# Side-chain replacements in a minibinder against TsaE

The target was the bacterial tRNA threonylcarbamoyladenosine biosynthesis protein TsaE.

Target sequence: MATFISHSPAETELLGERWGRDATRGLVIALSGDLGAGKTQLVKGVARGLGVTVRVHSPTFTLVNEYGGGRLKLFHLDLYRLETAAQIHSAGIEEFLQPDGVAVIEWAERLEDGGWKMEDGKVRKVRINIISETERRIDYEDFGV

Starting binder sequence: MSKIERLEEVAEELDRFIASKTDEPLFPFFKHETAEAIVVFLAELYEEARRFVEGTGKARLKVLKEDGDFIRLRIVLN

All structures and outcomes here were predicted by computation, and none was tested experimentally.

## Glu33Leu

For Glu33Leu, the predicted binding verdict was strongly unfavorable. In the starting design, which served as the first baseline, Glu33 sat in a binder loop against target Gly68. With leucine there, the binder could not be placed reliably on TsaE. Glycine offers no side chain for leucine to nestle against, so this spot may have suited a water-friendly carboxylate better.

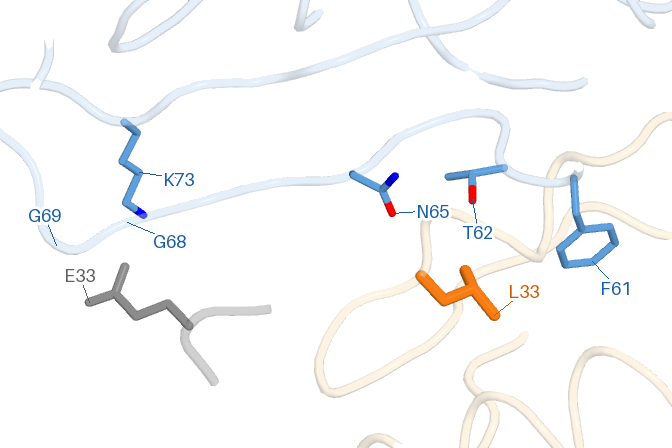
Glu33Leu laid onto the baseline pose near target Gly68 and Gly69, with the old side chain gray, the new one orange and target residues blue. Here and below, any dashes link polar atoms that lie close in one sampled model; a bond that most other predictions lack is treated as absent in the text.

## Val40Ala

Val40Ala gave a much worse predicted binder. Val40, on the binder's second strand, only grazed target Ser90, yet the alanine candidate had no dependable binding geometry. So faint a contact hardly explained the loss. Valine's branched, nonpolar side chain favors strands and may have supported the binder's own fold.

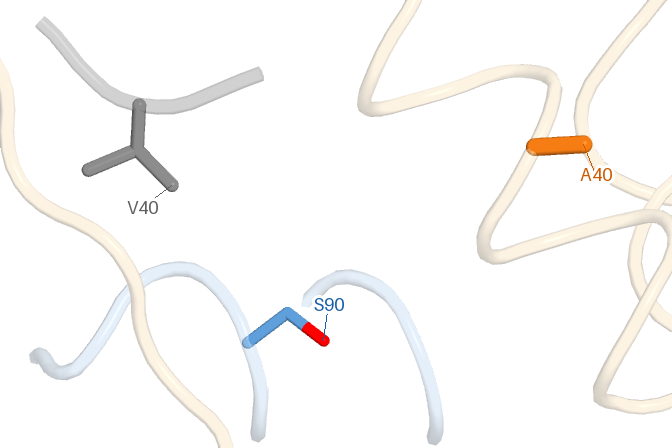
Val40Ala laid onto the baseline pose, with target Ser90.

## Leu26Lys

Modeling suggested that, upon Leu26Lys, the binder lost much of its affinity for the target. Leu26, in the loop before the binder's first strand, had rested against target Phe61, whereas the lysine candidate's placement was uncertain. The replacement plausibly spoiled a hydrophobic contact by introducing a charge that is costly to remove from water.

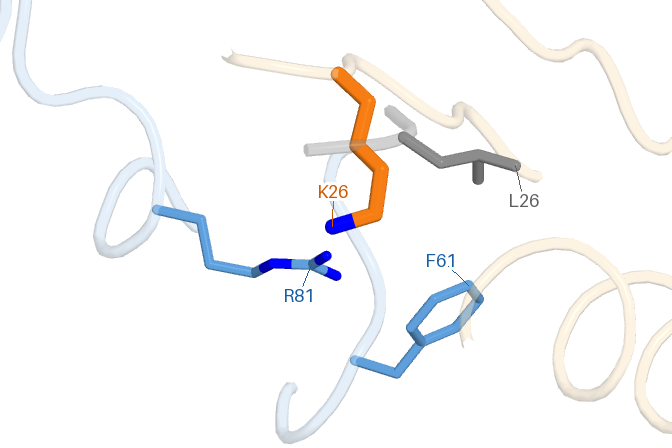
Leu26Lys overlaid on the baseline pose, with target Phe61 and Arg81.

## Val40Ser

With Val40Ser, affinity for the target was expected to decrease sharply. Valine's glancing contact with target Ser90 gave way to a complex too uncertain to interpret. Serine is polar and alanine is not, but both lack valine's branched bulk, which again suggested a structural role in the binder's second strand.

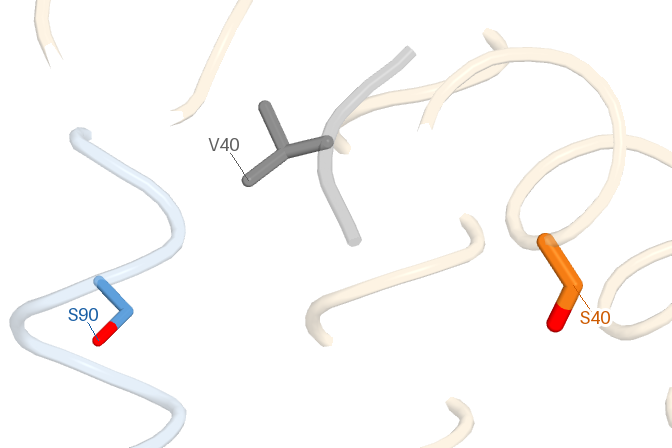
Val40Ser superimposed on the baseline pose beside target Ser90.

## Phe70Thr

The computed read on Phe70Thr was a probable large loss in affinity. Phe70, on the binder's fourth strand, had leaned against target Ser90, and no trustworthy arrangement emerged with threonine. Threonine generally suits strands, so the likelier cost was losing the reach and broad surface of the aromatic ring.

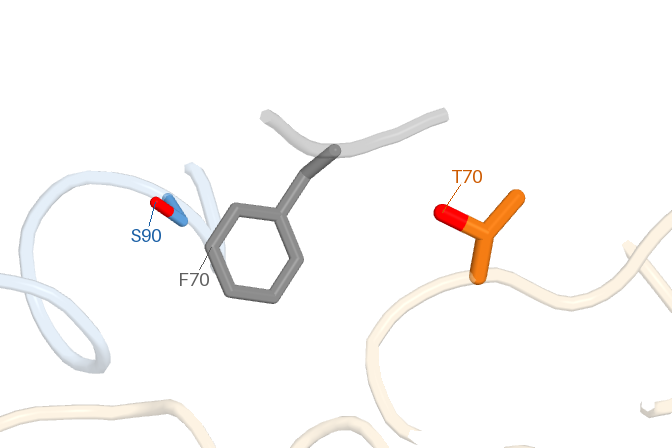
Phe70Thr laid onto the baseline pose, with target Ser90.

## Ala11Glu

For Ala11Glu, the modeled verdict on binding was heavily unfavorable. Ala11, in the binder's first helix, had presented its methyl group to target Phe61. The glutamate candidate found no well-defined position on the target, perhaps because the helix lay too close to that ring to admit a longer side chain, especially a charged one.

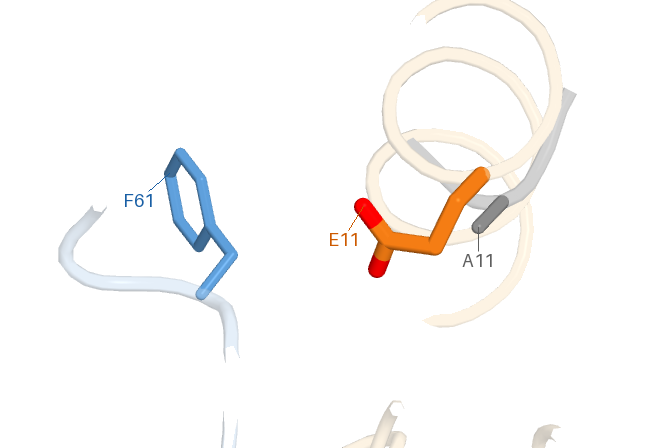
Ala11Glu beside target Phe61.

## Glu33Tyr

Glu33Tyr made for a far worse binder in the prediction. The original loop glutamate had touched target Gly68, but tyrosine's contacts could not be established. Its hydroxyl apparently could not stand in for a carboxylate, suggesting that a polar tip on a bulky ring was not enough here.

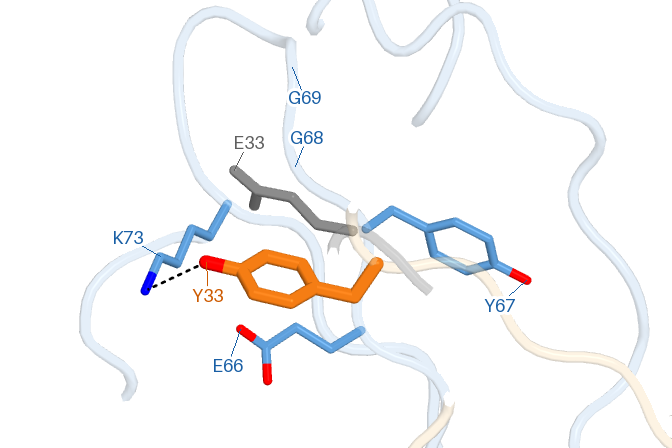
Glu33Tyr with target Tyr67, Gly68, Gly69 and Lys73.

## Glu8Asp

Modeling indicated that Glu8Asp cost the binder a great deal of affinity. Glu8 had reached from the first helix to hydrogen-bond with target His57, while aspartate left the docking in doubt. Aspartate keeps the charge but is one methylene shorter and less comfortable in helices, so either reach or helix stability could have suffered.

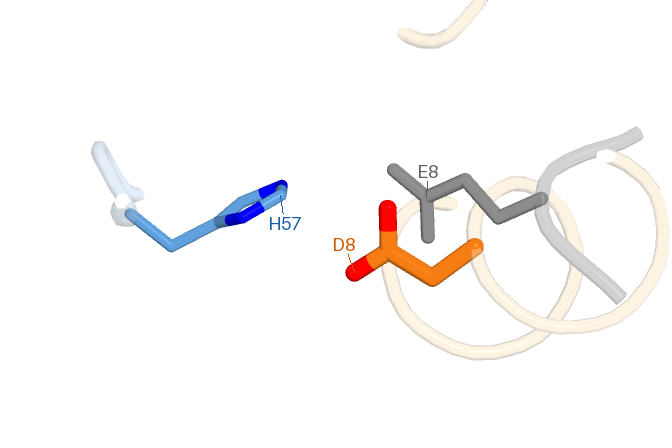
Glu8Asp beside target His57.

## Glu33Phe

In the case of Glu33Phe, affinity was predicted to fall steeply. The binder loop had met target Gly68 through glutamate, and phenylalanine yielded no credible complex. Leucine, tyrosine and phenylalanine all removed a negative charge and added hydrophobic surface. Either change might have mattered, as the glycine contact alone did not explain such sensitivity.

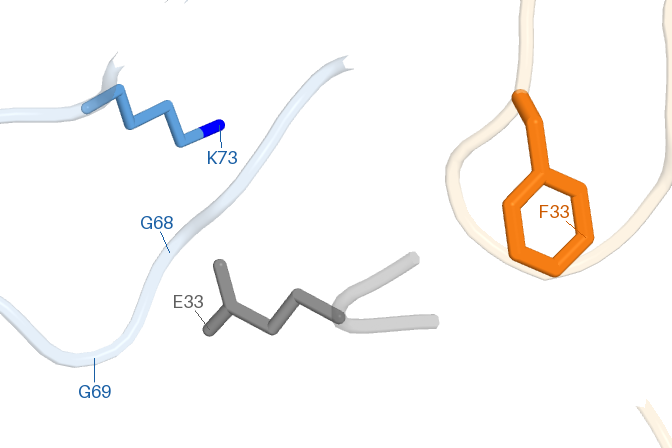
Glu33Phe overlaid on the baseline pose, with target Gly68, Gly69 and Lys73.

## Ala11Tyr

The model's read on Ala11Tyr was a likely loss in affinity. Alanine had fitted against target Phe61, and although tyrosine could in principle stack with that ring, the bound arrangement remained unresolved. The setback was milder than with glutamate, but both results suggested that this helix position had room only for something small.

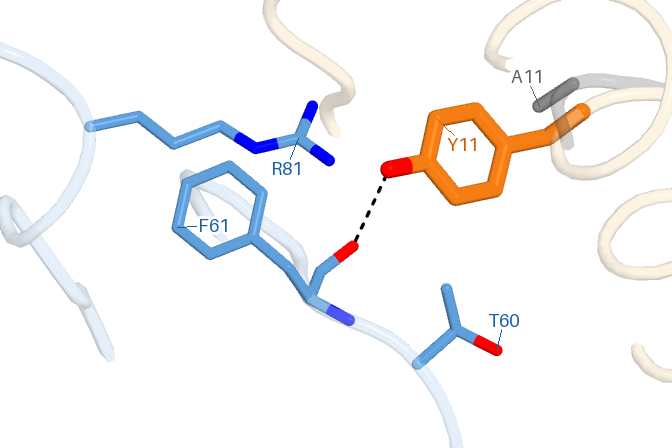
Ala11Tyr with target Thr60, Phe61 and Arg81.

## Phe70Tyr

For Phe70Tyr, the predicted binding verdict was strongly favorable. Tyrosine lay against target Ser90 from the fourth strand, just as phenylalanine had. Unlike threonine, it preserved the ring, and its hydroxyl may have suited the polar surroundings, although no new hydrogen bond appeared to account for the gain. This candidate became the baseline, and Tyr70 was carried forward.

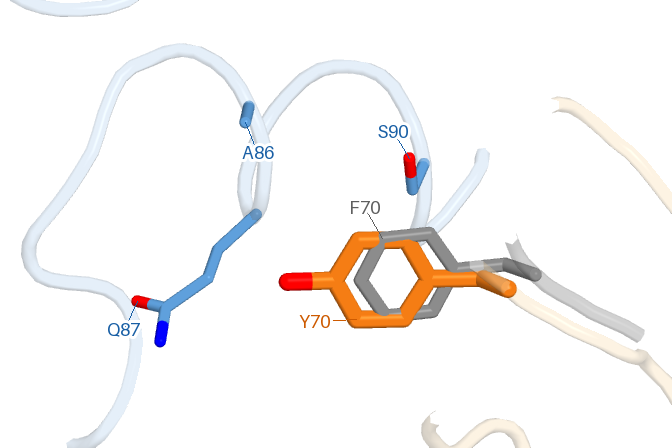
Phe70Tyr with target Ala86, Gln87 and Ser90.

## Asp15Pro

Asp15Pro produced a far worse predicted binder than the new baseline. Asp15, in the first helix, had contacted target Phe61 and formed a salt bridge with target Arg81. With proline, the binding mode was unclear. Proline cannot supply that charge pairing and lacks the backbone NH that helices rely on, so it may have harmed both interface and fold.

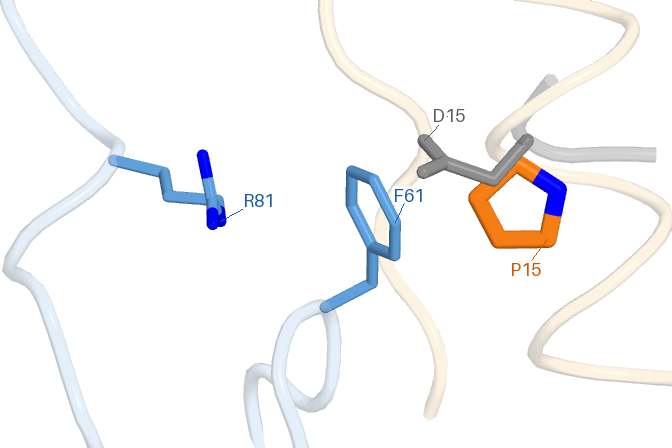
Asp15Pro with target Phe61 and Arg81.

## Phe27Gln

Modeling suggested that the binder lost affinity upon Phe27Gln. In the baseline, Phe27 on the first strand nestled among target Leu63, Arg81, Leu82 and Gln87. Glutamine instead hydrogen-bonded to target Ser90 and touched target Ala91, while binder Arg72 lost its hydrogen bond to the Ala91 backbone. The new polar contact apparently did not repay what was given up.

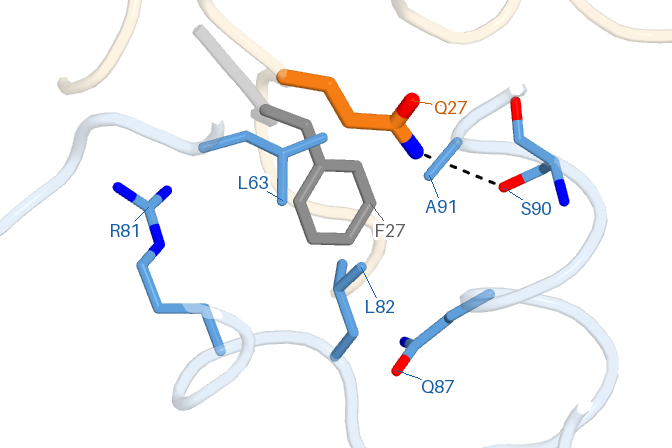
Phe27Gln among target Leu63, Arg81, Leu82, Gln87, Ser90 and Ala91.

## Phe27Leu

With Phe27Leu, affinity was expected to decrease. Leucine kept the contacts with target Leu63 and Leu82 and added Ala91, but no longer reached Arg81 or Gln87. Hydrogen bonds from binder Glu24 to target Gln87 and from binder Arg72 to the target Ala91 backbone also disappeared. Hydrophobicity alone thus seemed insufficient, and the ring's size and shape probably helped seat the surrounding interface.

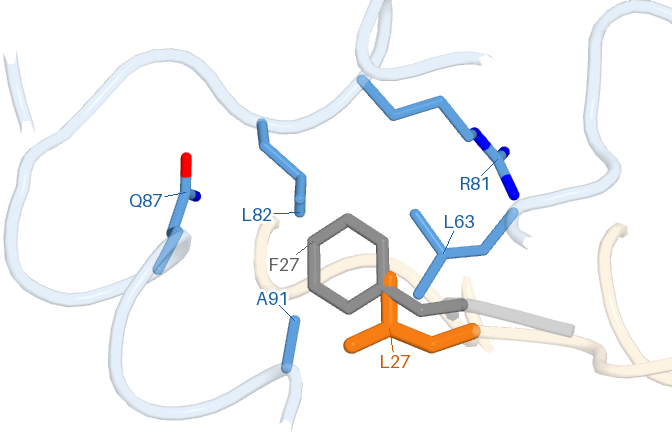
Phe27Leu among target Leu63, Arg81, Leu82, Gln87 and Ala91.

## Glu33Leu on the Tyr70 baseline

The computed read on Glu33Leu, now alongside Tyr70, was a probable large drop in affinity. Glutamate had still bordered target Gly68, and leucine again left the binder without a convincing placement. The gain on the fourth strand evidently could not offset the change in this loop.

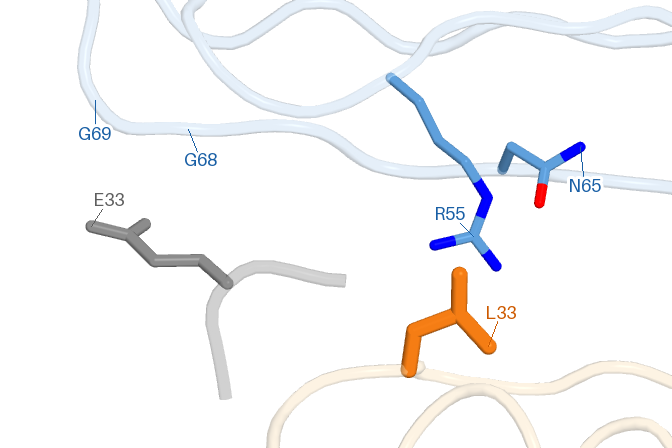
Glu33Leu laid onto the baseline pose, with target Arg55, Asn65, Gly68 and Gly69.

## Val40Asn

For Val40Asn, the modeled binding verdict was decidedly poor, far below the baseline. Valine had just brushed target Ser90, and asparagine's partners could not be assigned. Asparagine is closer to valine in size than alanine or serine, but all three are less hydrophobic and less suited to strands, consistent with a role for valine within the binder.

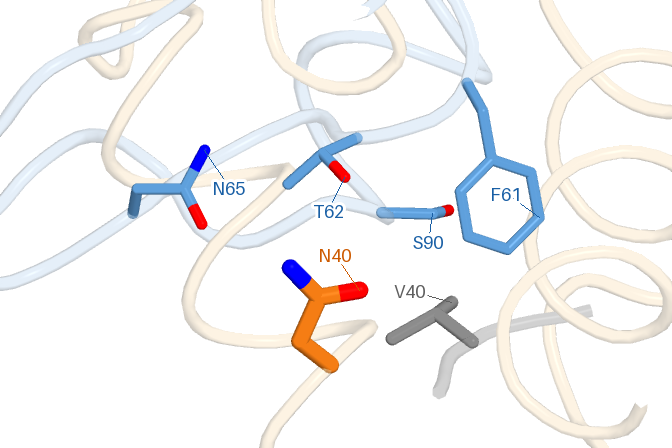
Val40Asn superimposed on the baseline pose, with target Phe61, Thr62, Asn65 and Ser90.

## Glu12Arg

Glu12Arg yielded a better predicted binder. Both residues lay against target Phe61 from the first helix, so the reversal of charge came with no change of partner. Arginine's long chain and guanidinium group may have suited the aromatic ring better, perhaps through cation–π attraction, though the contacts did not establish this. The replacement was kept.

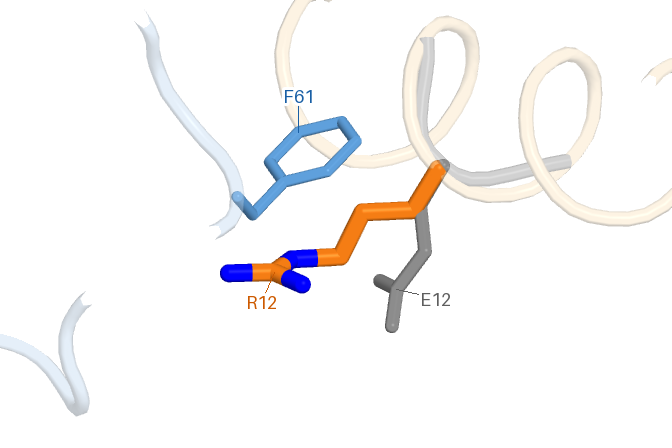
Glu12Arg beside target Phe61.

## The design with Glu12Arg and Phe70Tyr

The highest-ranked candidate combined Glu12Arg with Phe70Tyr and was predicted to bind far better than the starting design.

Final binder sequence: MSKIERLEEVARELDRFIASKTDEPLFPFFKHETAEAIVVFLAELYEEARRFVEGTGKARLKVLKEDGDYIRLRIVLN

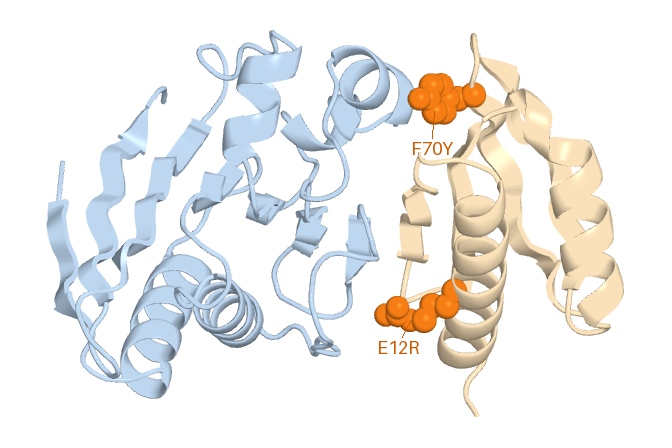
The whole final complex, with the target pale blue, the binder pale orange and the Glu12Arg and Phe70Tyr side chains as orange spheres.

## What TsaE wanted from a binder

The confidently modeled final interface centered on strand pairing. Binder Pro28, Phe30 and His32 made backbone hydrogen bonds along target Leu63, Val64 and Glu66, while binder Phe29 met target Leu63, Val64 and Phe96. These binder positions were not varied, so their preferences remained open.

Around target Phe61, the predictions favored a binder with small Ala11, hydrophobic Leu26, arginine over glutamate at position 12, and Asp15 paired with target Arg81. They also preferred glutamate to aspartate at binder position 8, which in the final model joined binder Glu5 in salt bridges to target Arg55. Elsewhere on the binder, they favored phenylalanine at 27 against target Leu63 and Leu82, tyrosine at 70 against target Ser90, glutamate at 33 and valine at 40.

The binder changes they disfavored were bulk at 11, proline at 15, lysine at 26, loss of the ring at 27 or 70, hydrophobic or aromatic residues at 33, and small or polar residues at 40. As positions 33 and 40 showed, a residue with little contact to the target could still matter greatly to predicted binding.